# Design review: a minibinder against a bacterial nucleotidyltransferase domain

A lone phenylalanine sits amid mostly charged side chains at this site on a bacterial polymerase beta nucleotidyltransferase domain-containing protein. The site is largely helical, with an adjoining loop and strand, and the binder is an 82-residue miniprotein. All structures here are computed, and every outcome comes from comparing predicted interfaces rather than from measurement.

Target sequence: MKNIEDLKRFLISTFPEEEIILFGSRARGDASQHSDIDVAIRGKEKLKRALAEARFVIEESRLPYKVDLVDLSQAPYLETVIEKEGVVWH

Starting binder: MSLIEKLKRLLKKIRSSNVKSKAAKRARYEELRRQLRNLHKQMLAKKSNGGISESEYDELIDYFDLVVEELKRFISDDDESQ

The predicted pose of the binder on its target:
Amino acid sequence: MKNIEDLKRFLISTFPEEEIILFGSRARGDASQHSDIDVAIRGKEKLKRALAEARFVIEESRLPYKVDLVDLSQAPYLETVIEKEGVVWH
Amino acid sequence: MSLIEKLKRLLKKIRSSNVKSKAAKRARYEELRRQLRNLHKQMLAKKSNGGISESEYDELIDYFDLVVEELKRFISDDDESQ
Repeated sequence: MKNIEDLKRFLISTFPEEEIILFGSRARGDASQHSDIDVAIRGKEKLKRALAEARFVIEESRLPYKVDLVDLSQAPYLETVIEKEGVVWH
Repeated sequence: MSLIEKLKRLLKKIRSSNVKSKAAKRARYEELRRQLRNLHKQMLAKKSNGGISESEYDELIDYFDLVVEELKRFISDDDESQ
């Protein structure tokens, strides 16, 4: 996994029944080359194991970006951000 | 030593690391990642042998998630303390 497109494919394969939404500077279009990748996953309460494994795989992957995966059900305050700037990946 | 105790020790090691140069920080980060990878392999082996209860697995996952988060903070260029 070497770029954002690889990350997107990985997340879709890992969360096939969940919504996957890019947010933050990369969604707004004001990201620098080194900006974090902020991704929200909207799904069921039992995402904890899947999210932990996904974060581990991403950390092991040599992807040159810091990725923040957020369980949107545990971060309802982000719904306004997602509404304004979210880019649907899945 | 149990896998949980190994993970707790790794977490403490990351949190207490004080490395001044970027090169030394990168090297320390790679060492810590290797240790995390080894512990993850141990968890998978124990799971495949049926040696982990559901509650033990959830506890292990919590600590793996904490360690990954602390590694991200450790290698973060600047905390962005701005």

The binder's second helix lies against that phenylalanine, F56, and the target's acidic E53, E59 and E60. Its third helix presents carboxylates to target K48, R49 and R55, and reaches the strand at V67 and D68. Each round makes its swaps on the best design so far.

## Round 1: S16A

Binder S16, in the first helix, has no lasting contact with the target. Following S16A, predicted binding is essentially unaltered. Alanine makes no steady contact either, which probably explains why the hydroxyl matters so little. The starting design stays.

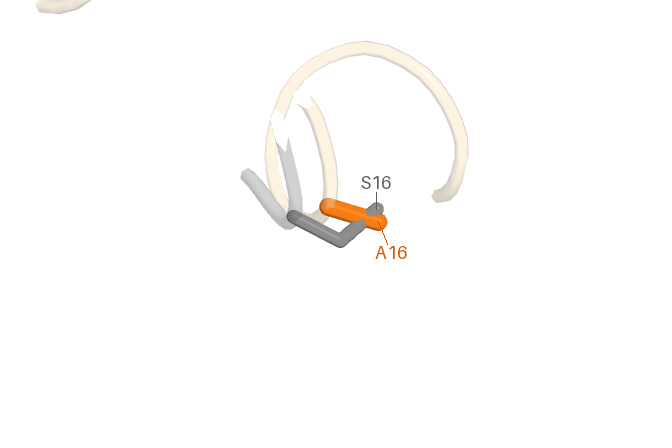
S16A, with the old side chain gray and the new one orange; target residues, blue in close-ups, are too distant to appear here. Only one of the repeated predictions is pictured each time, with dashes for its possible hydrogen bonds; the description keeps to bonds found in a majority of the models.

## Round 2: R73D

Binder R73, in the third helix, also lacks a steady partner, and the swap to aspartate reverses its charge. The predicted outcome is a large improvement. D73 forms a salt bridge with target K66, suggesting that an acid suits a spot where arginine faced a like charge. Binder Y29 and H40 also gain packing against target E59 and E53, respectively. R73D is carried forward.

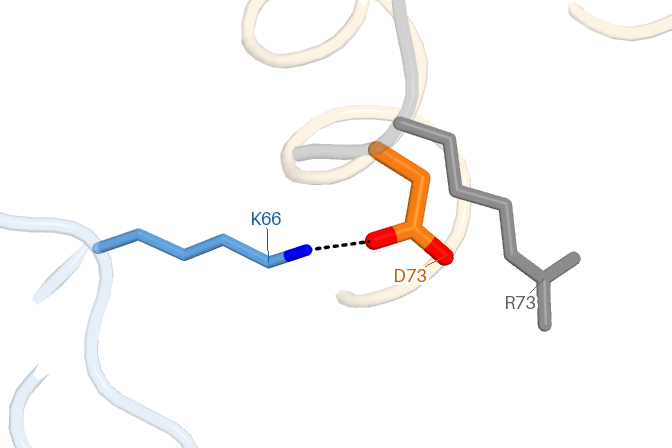
R73D beside target K66.

## Round 3: L71I

Binder L71, in the third helix, only grazes target E59. For the L71I variant, the computed result is a large loss relative to the best design so far. No reliable bound arrangement emerges. Isoleucine branches next to the backbone and may fit this helix or its packing less well. Leucine stays.

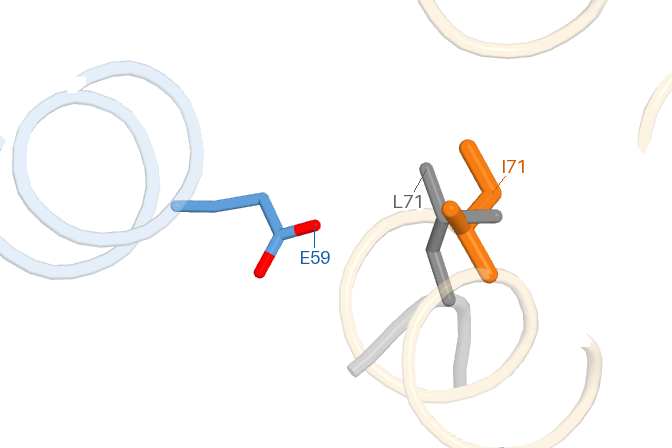
L71I beside target E59.

## Round 4: Y57F

Binder Y57, in the third helix, rests against target R49. With Y57F in place, the binder is predicted to underperform the best design so far by a wide margin. Its placement on the target becomes uncertain. Only a hydroxyl is removed, and tyrosine's contacts do not explain the loss. The swap is dropped.

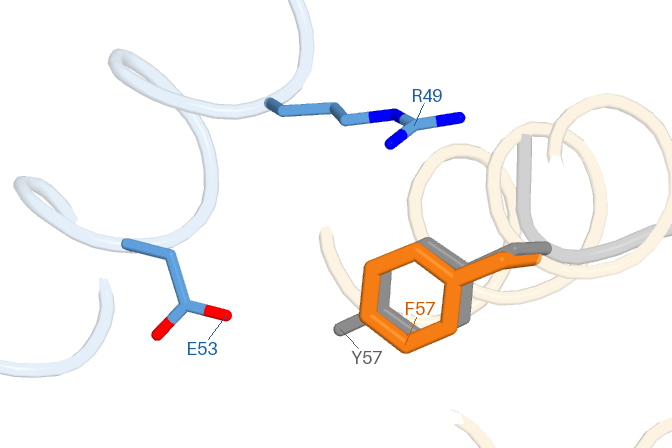
Y57F laid onto the earlier design's pose, with target R49 and E53.

## Round 5: D62T and I75K

In the third helix, binder D62 packs against target K48 and forms a salt bridge with it, while binder I75 brushes target E59. If D62T and I75K are tested together, they should come out ahead of the best design so far.

T62 hydrogen-bonds to K48, and binder D58 gains a backbone hydrogen bond with the same lysine. K75 still only brushes E59. Threonine may seat the helix better against K48, or lysine may suit the helix's far end, but neither swap can be credited alone. Both are carried forward.

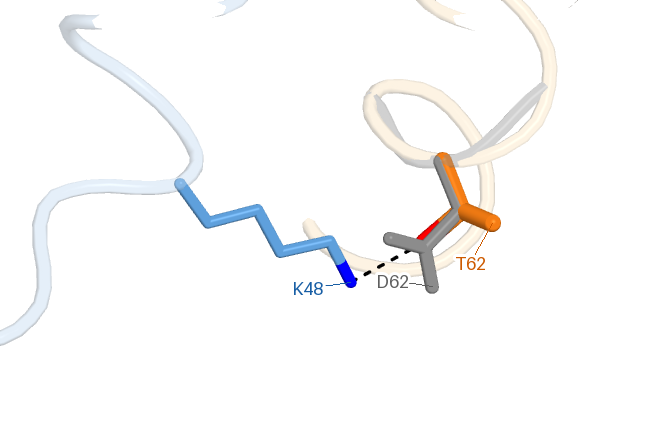
D62T beside target K48.

## Round 6: Y57F

Binder Y57 still leans on target R49 in the updated design. Following Y57F, modelled binding is about the same. Phenylalanine keeps that packing, so the ring appears sufficient here. Elsewhere, binder K75 gains a salt bridge to target E59, and binder H40 loses its packing on target E53. The contrast with round 4 suggests that tolerance depends on the surrounding sequence. Tyrosine stays.

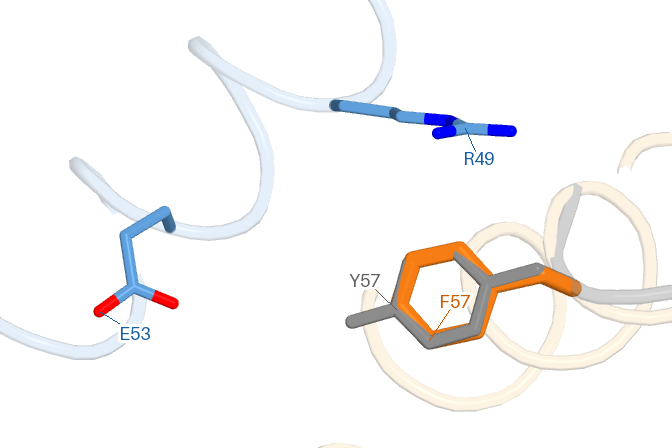
Y57F with target R49 and E53.

## Round 7: D58N and K72E

Binder D58 has a salt bridge to target R49 and its backbone hydrogen bond with K48. Further along the third helix, K72 lies against target K66, hydrogen-bonds to the backbone of V67 and pairs with D68. The two become asparagine and glutamate, and the predicted outcome is a steep decline.

The variant has no dependable docking. D58N removes a charge facing R49, and K72E would put an acid near target D68, so either could be responsible. Neither is kept.

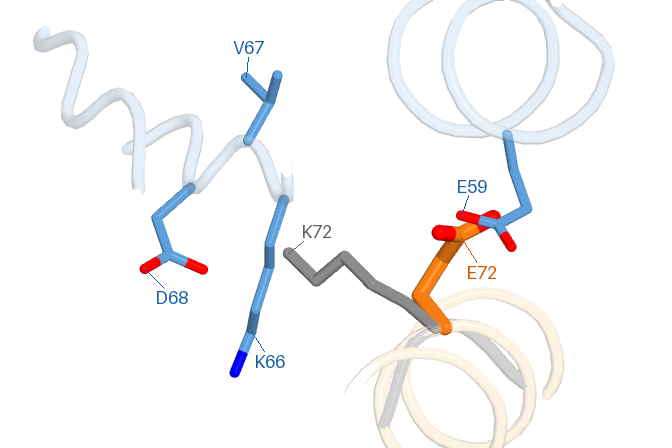
K72E overlaid on the earlier design's pose, with target E59, K66, V67 and D68.

## Round 8: E54D and D65F

In the third helix, binder E54 holds target R49 through a salt bridge and a backbone hydrogen bond. Binder D65 sits against target A52 and pairs with R55. For E54D with D65F, the computed result is a large loss.

The bound position is unresolved. The shorter acid may not reach R49, and phenylalanine brings bulk without a charge for R55, but these effects cannot be separated. Both swaps are dropped.

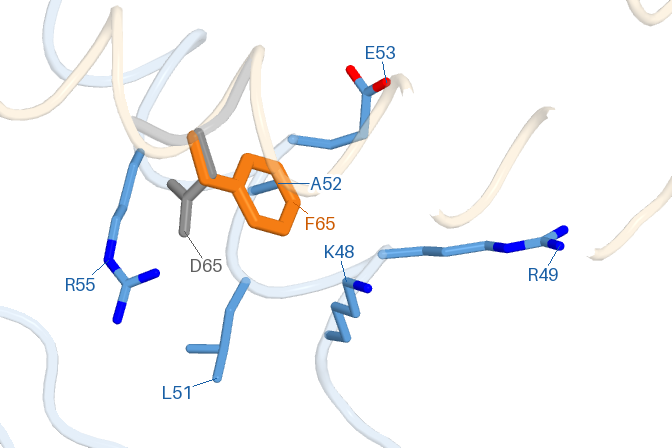
D65F laid onto the earlier design's pose, with target residues including A52, E53 and R55.

## Round 9: E69Q

Binder E69, in the third helix, packs against target R55 and forms a salt bridge with it. With E69Q in place, the binder is expected to roughly match the best design so far. Glutamine keeps the packing without the bridge, which may be dispensable because binder D65 also pairs with R55. E69 stays.

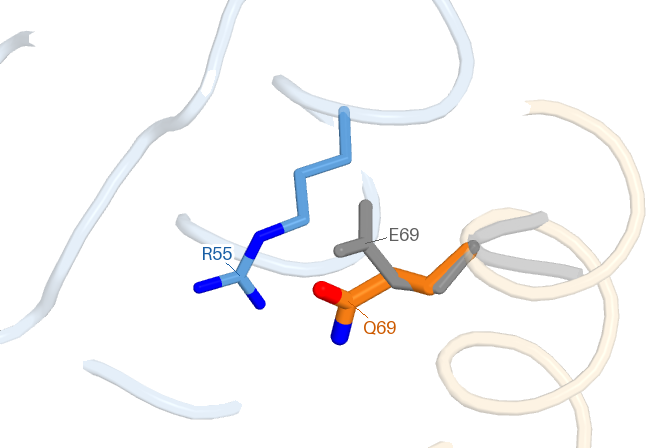
E69Q beside target R55.

## Round 10: L71I

Binder L71 remains in marginal contact with target E59. If L71I is tested now, alongside T62 and K75, it should come out behind the best design so far.

I71 likewise grazes E59. Contacts appear elsewhere, from binder R33 to the backbone of target E59, R37 to target E60 and D65 to target R55, so the interface does not explain the decline. As in round 3, branching may carry a cost within the helix. Leucine stays.

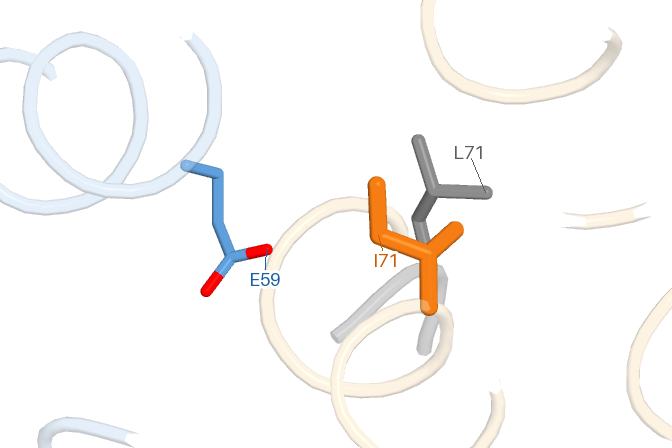
L71I with target E59.

## Round 11: K72P

Binder K72 ties the third helix to target K66, V67 and D68. Following K72P, predicted binding is sharply reduced, and no convincing complex forms. Proline lacks lysine's reach and charge and tends to break helices, so it probably harms both contact and fold. The swap is discarded.

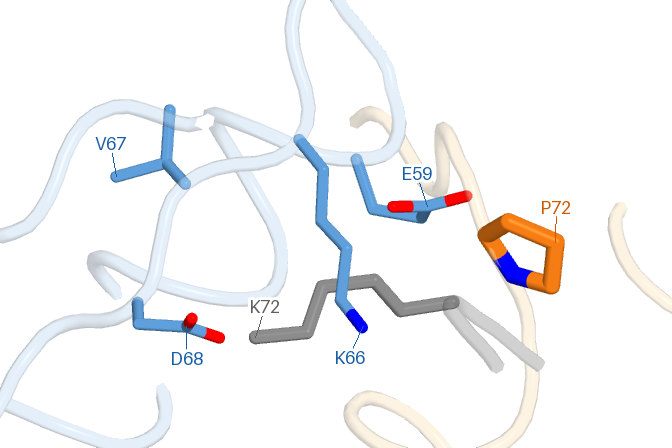
K72P overlaid on the earlier design's pose, with target E59, K66, V67 and D68.

## Round 12: E70G

Binder E70, a third-helix residue with no steady target partner, becomes glycine. The modelled outcome is a large decline. Glycine has no partner either, and binder H40 loses its packing against target E53. That seems too little to account for the drop; more likely, glycine's flexibility destabilizes a helix that carries much of the interface. E70 stays.

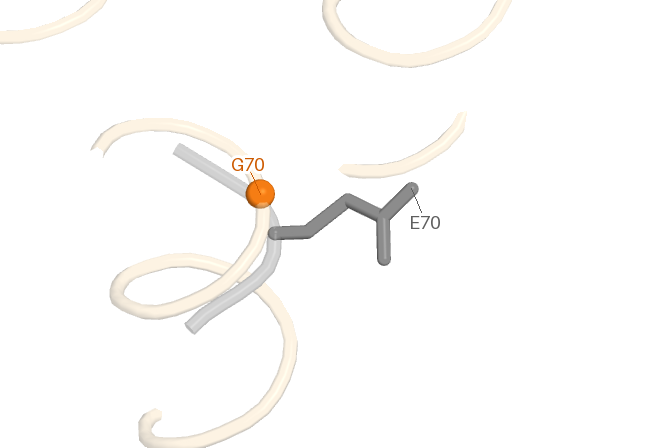
E70G, with no target residue near enough to draw.

## Round 13: D65N

Binder D65 touches target A52 and pairs with R55. For the D65N variant, the predicted result is a large loss, and the binder cannot be placed with confidence. Asparagine is nearly the same size but neutral, which points to the negative charge as important here. Aspartate stays.

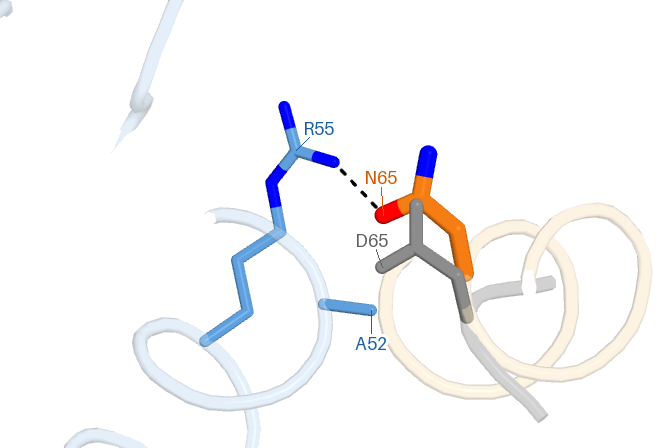
D65N with target A52 and R55.

## Round 14: D65E

This swap lengthens the same binder acid, facing target A52 and R55, by one methylene. With D65E in place, the binder is predicted to fall far short of the best design so far.

E65 keeps both contacts and also reaches target F56. However, binder L36 leaves F56 for target E59 and E60, and binder R33 and R37 both lose their salt bridges to E60. The extra length apparently disturbs how the second helix sits, so charge alone seems insufficient. The swap is dropped.

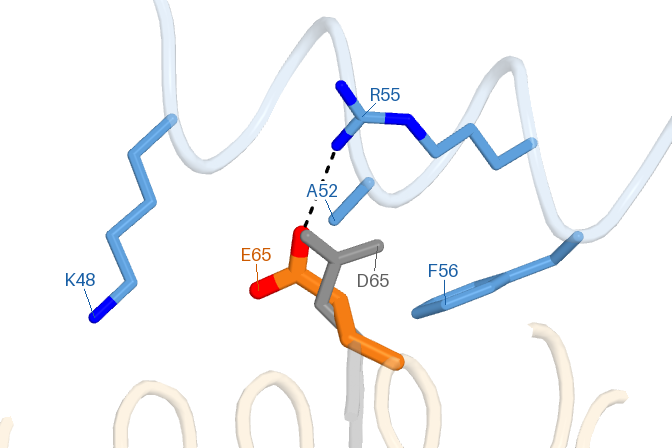
D65E with target K48, A52, R55 and F56.

## Round 15: I61L and K72Y

Binder I61, in the third helix, nestles against target K48 and R49, while binder K72 engages target K66, V67 and D68. If I61L and K72Y are tested together, they should come out far behind the best design so far.

No trustworthy binding mode is found. Tyrosine cannot replace the salt bridge to D68, and leucine may pack differently, but the cause is not isolated. Neither is kept.

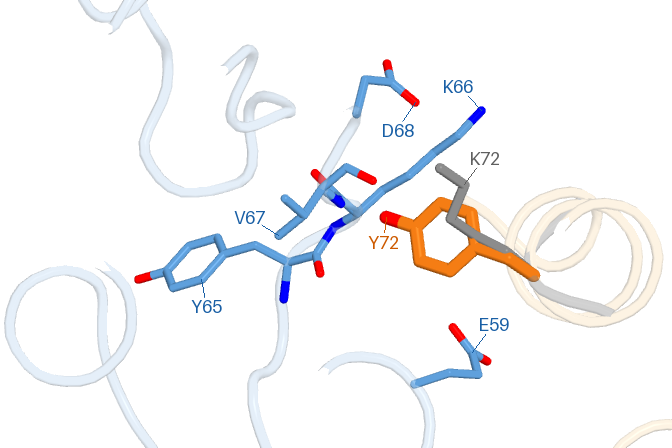
K72Y laid onto the earlier design's pose, with target E59, Y65, K66, V67 and D68.

## Round 16: D65Y

Binder D65 offers a short acid to target A52 and R55. Following D65Y, computed binding is greatly reduced, and the docking is uncertain. Tyrosine is both neutral and larger, combining the liabilities suggested by asparagine and glutamate. Aspartate stays.

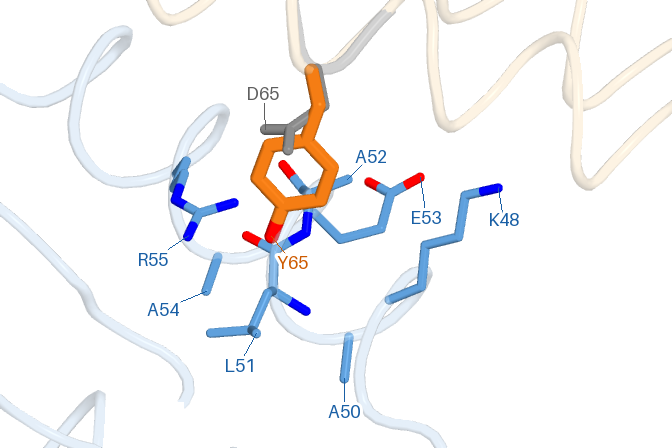
D65Y overlaid on the earlier design's pose, with target residues including K48, A52 and R55.

## Round 17: R33H and D73N

Binder R33, in the second helix, meets target E60 through packing, a salt bridge and a hydrogen bond to its backbone. Binder D73 pairs with target K66. They become histidine and asparagine, and the predicted outcome is little change.

H33 keeps only the packing, and N73 scarcely reaches K66. Binder E30 gains a salt bridge to target R62, although binder R37 now lies near that like charge, and binder F64 gains packing on target A52. The gains may offset the lost bridges. It is also possible that removing arginine supplied much of the benefit in round 2, though this paired swap cannot settle that. Neither swap is carried forward.

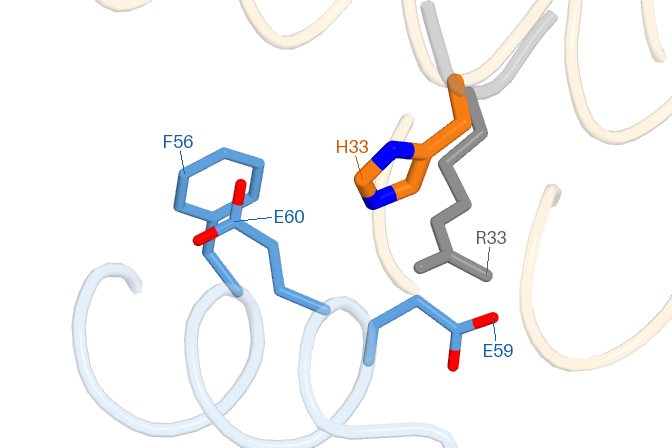
R33H with target F56, E59 and E60.

## The resulting design: D62T, R73D and I75K

The best design overall comes from round 5. It is predicted to bind far better than the start, and its interface is modelled with confidence.

Final binder: MSLIEKLKRLLKKIRSSNVKSKAAKRARYEELRRQLRNLHKQMLAKKSNGGISESEYDELITYFDLVVEELKDFKSDDDESQ

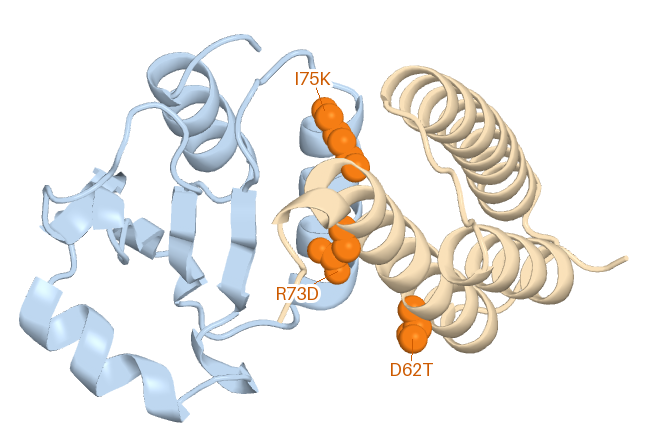
The final complex, with the target pale blue, the binder pale orange and the side chains that differ from the start as orange spheres.

## What this target wants

The predictions favor two helices that match the target's charges around F56, which is covered by binder L36, H40, F64 and V68. On the acidic side, binder R33 and R37 pair with target E60, while Y29 and H40 hydrogen-bond to target E59 and E53. On the basic side, binder E54 and D58 pair with target R49, Y57 and I61 supply packing, and T62 hydrogen-bonds to target K48. Most of these roles rest on modelled contacts rather than isolated swaps.

The clearest preference is for a short acid at binder position 65, facing target R55; neutral, longer and aromatic replacements all fare much worse. Lysine appears suited to position 72, facing target D68, although its only solo replacement is proline. Position 73, near target K66, favors aspartate over arginine, and asparagine is tolerated alongside R33H. The charge at binder position 69 looks optional.

The predictions also favor keeping the third helix intact, even where it hardly meets the target. They argue against glycine at 70, isoleucine at 71 and proline at 72, and for rechecking even a mild swap such as Y57F whenever the surrounding sequence changes.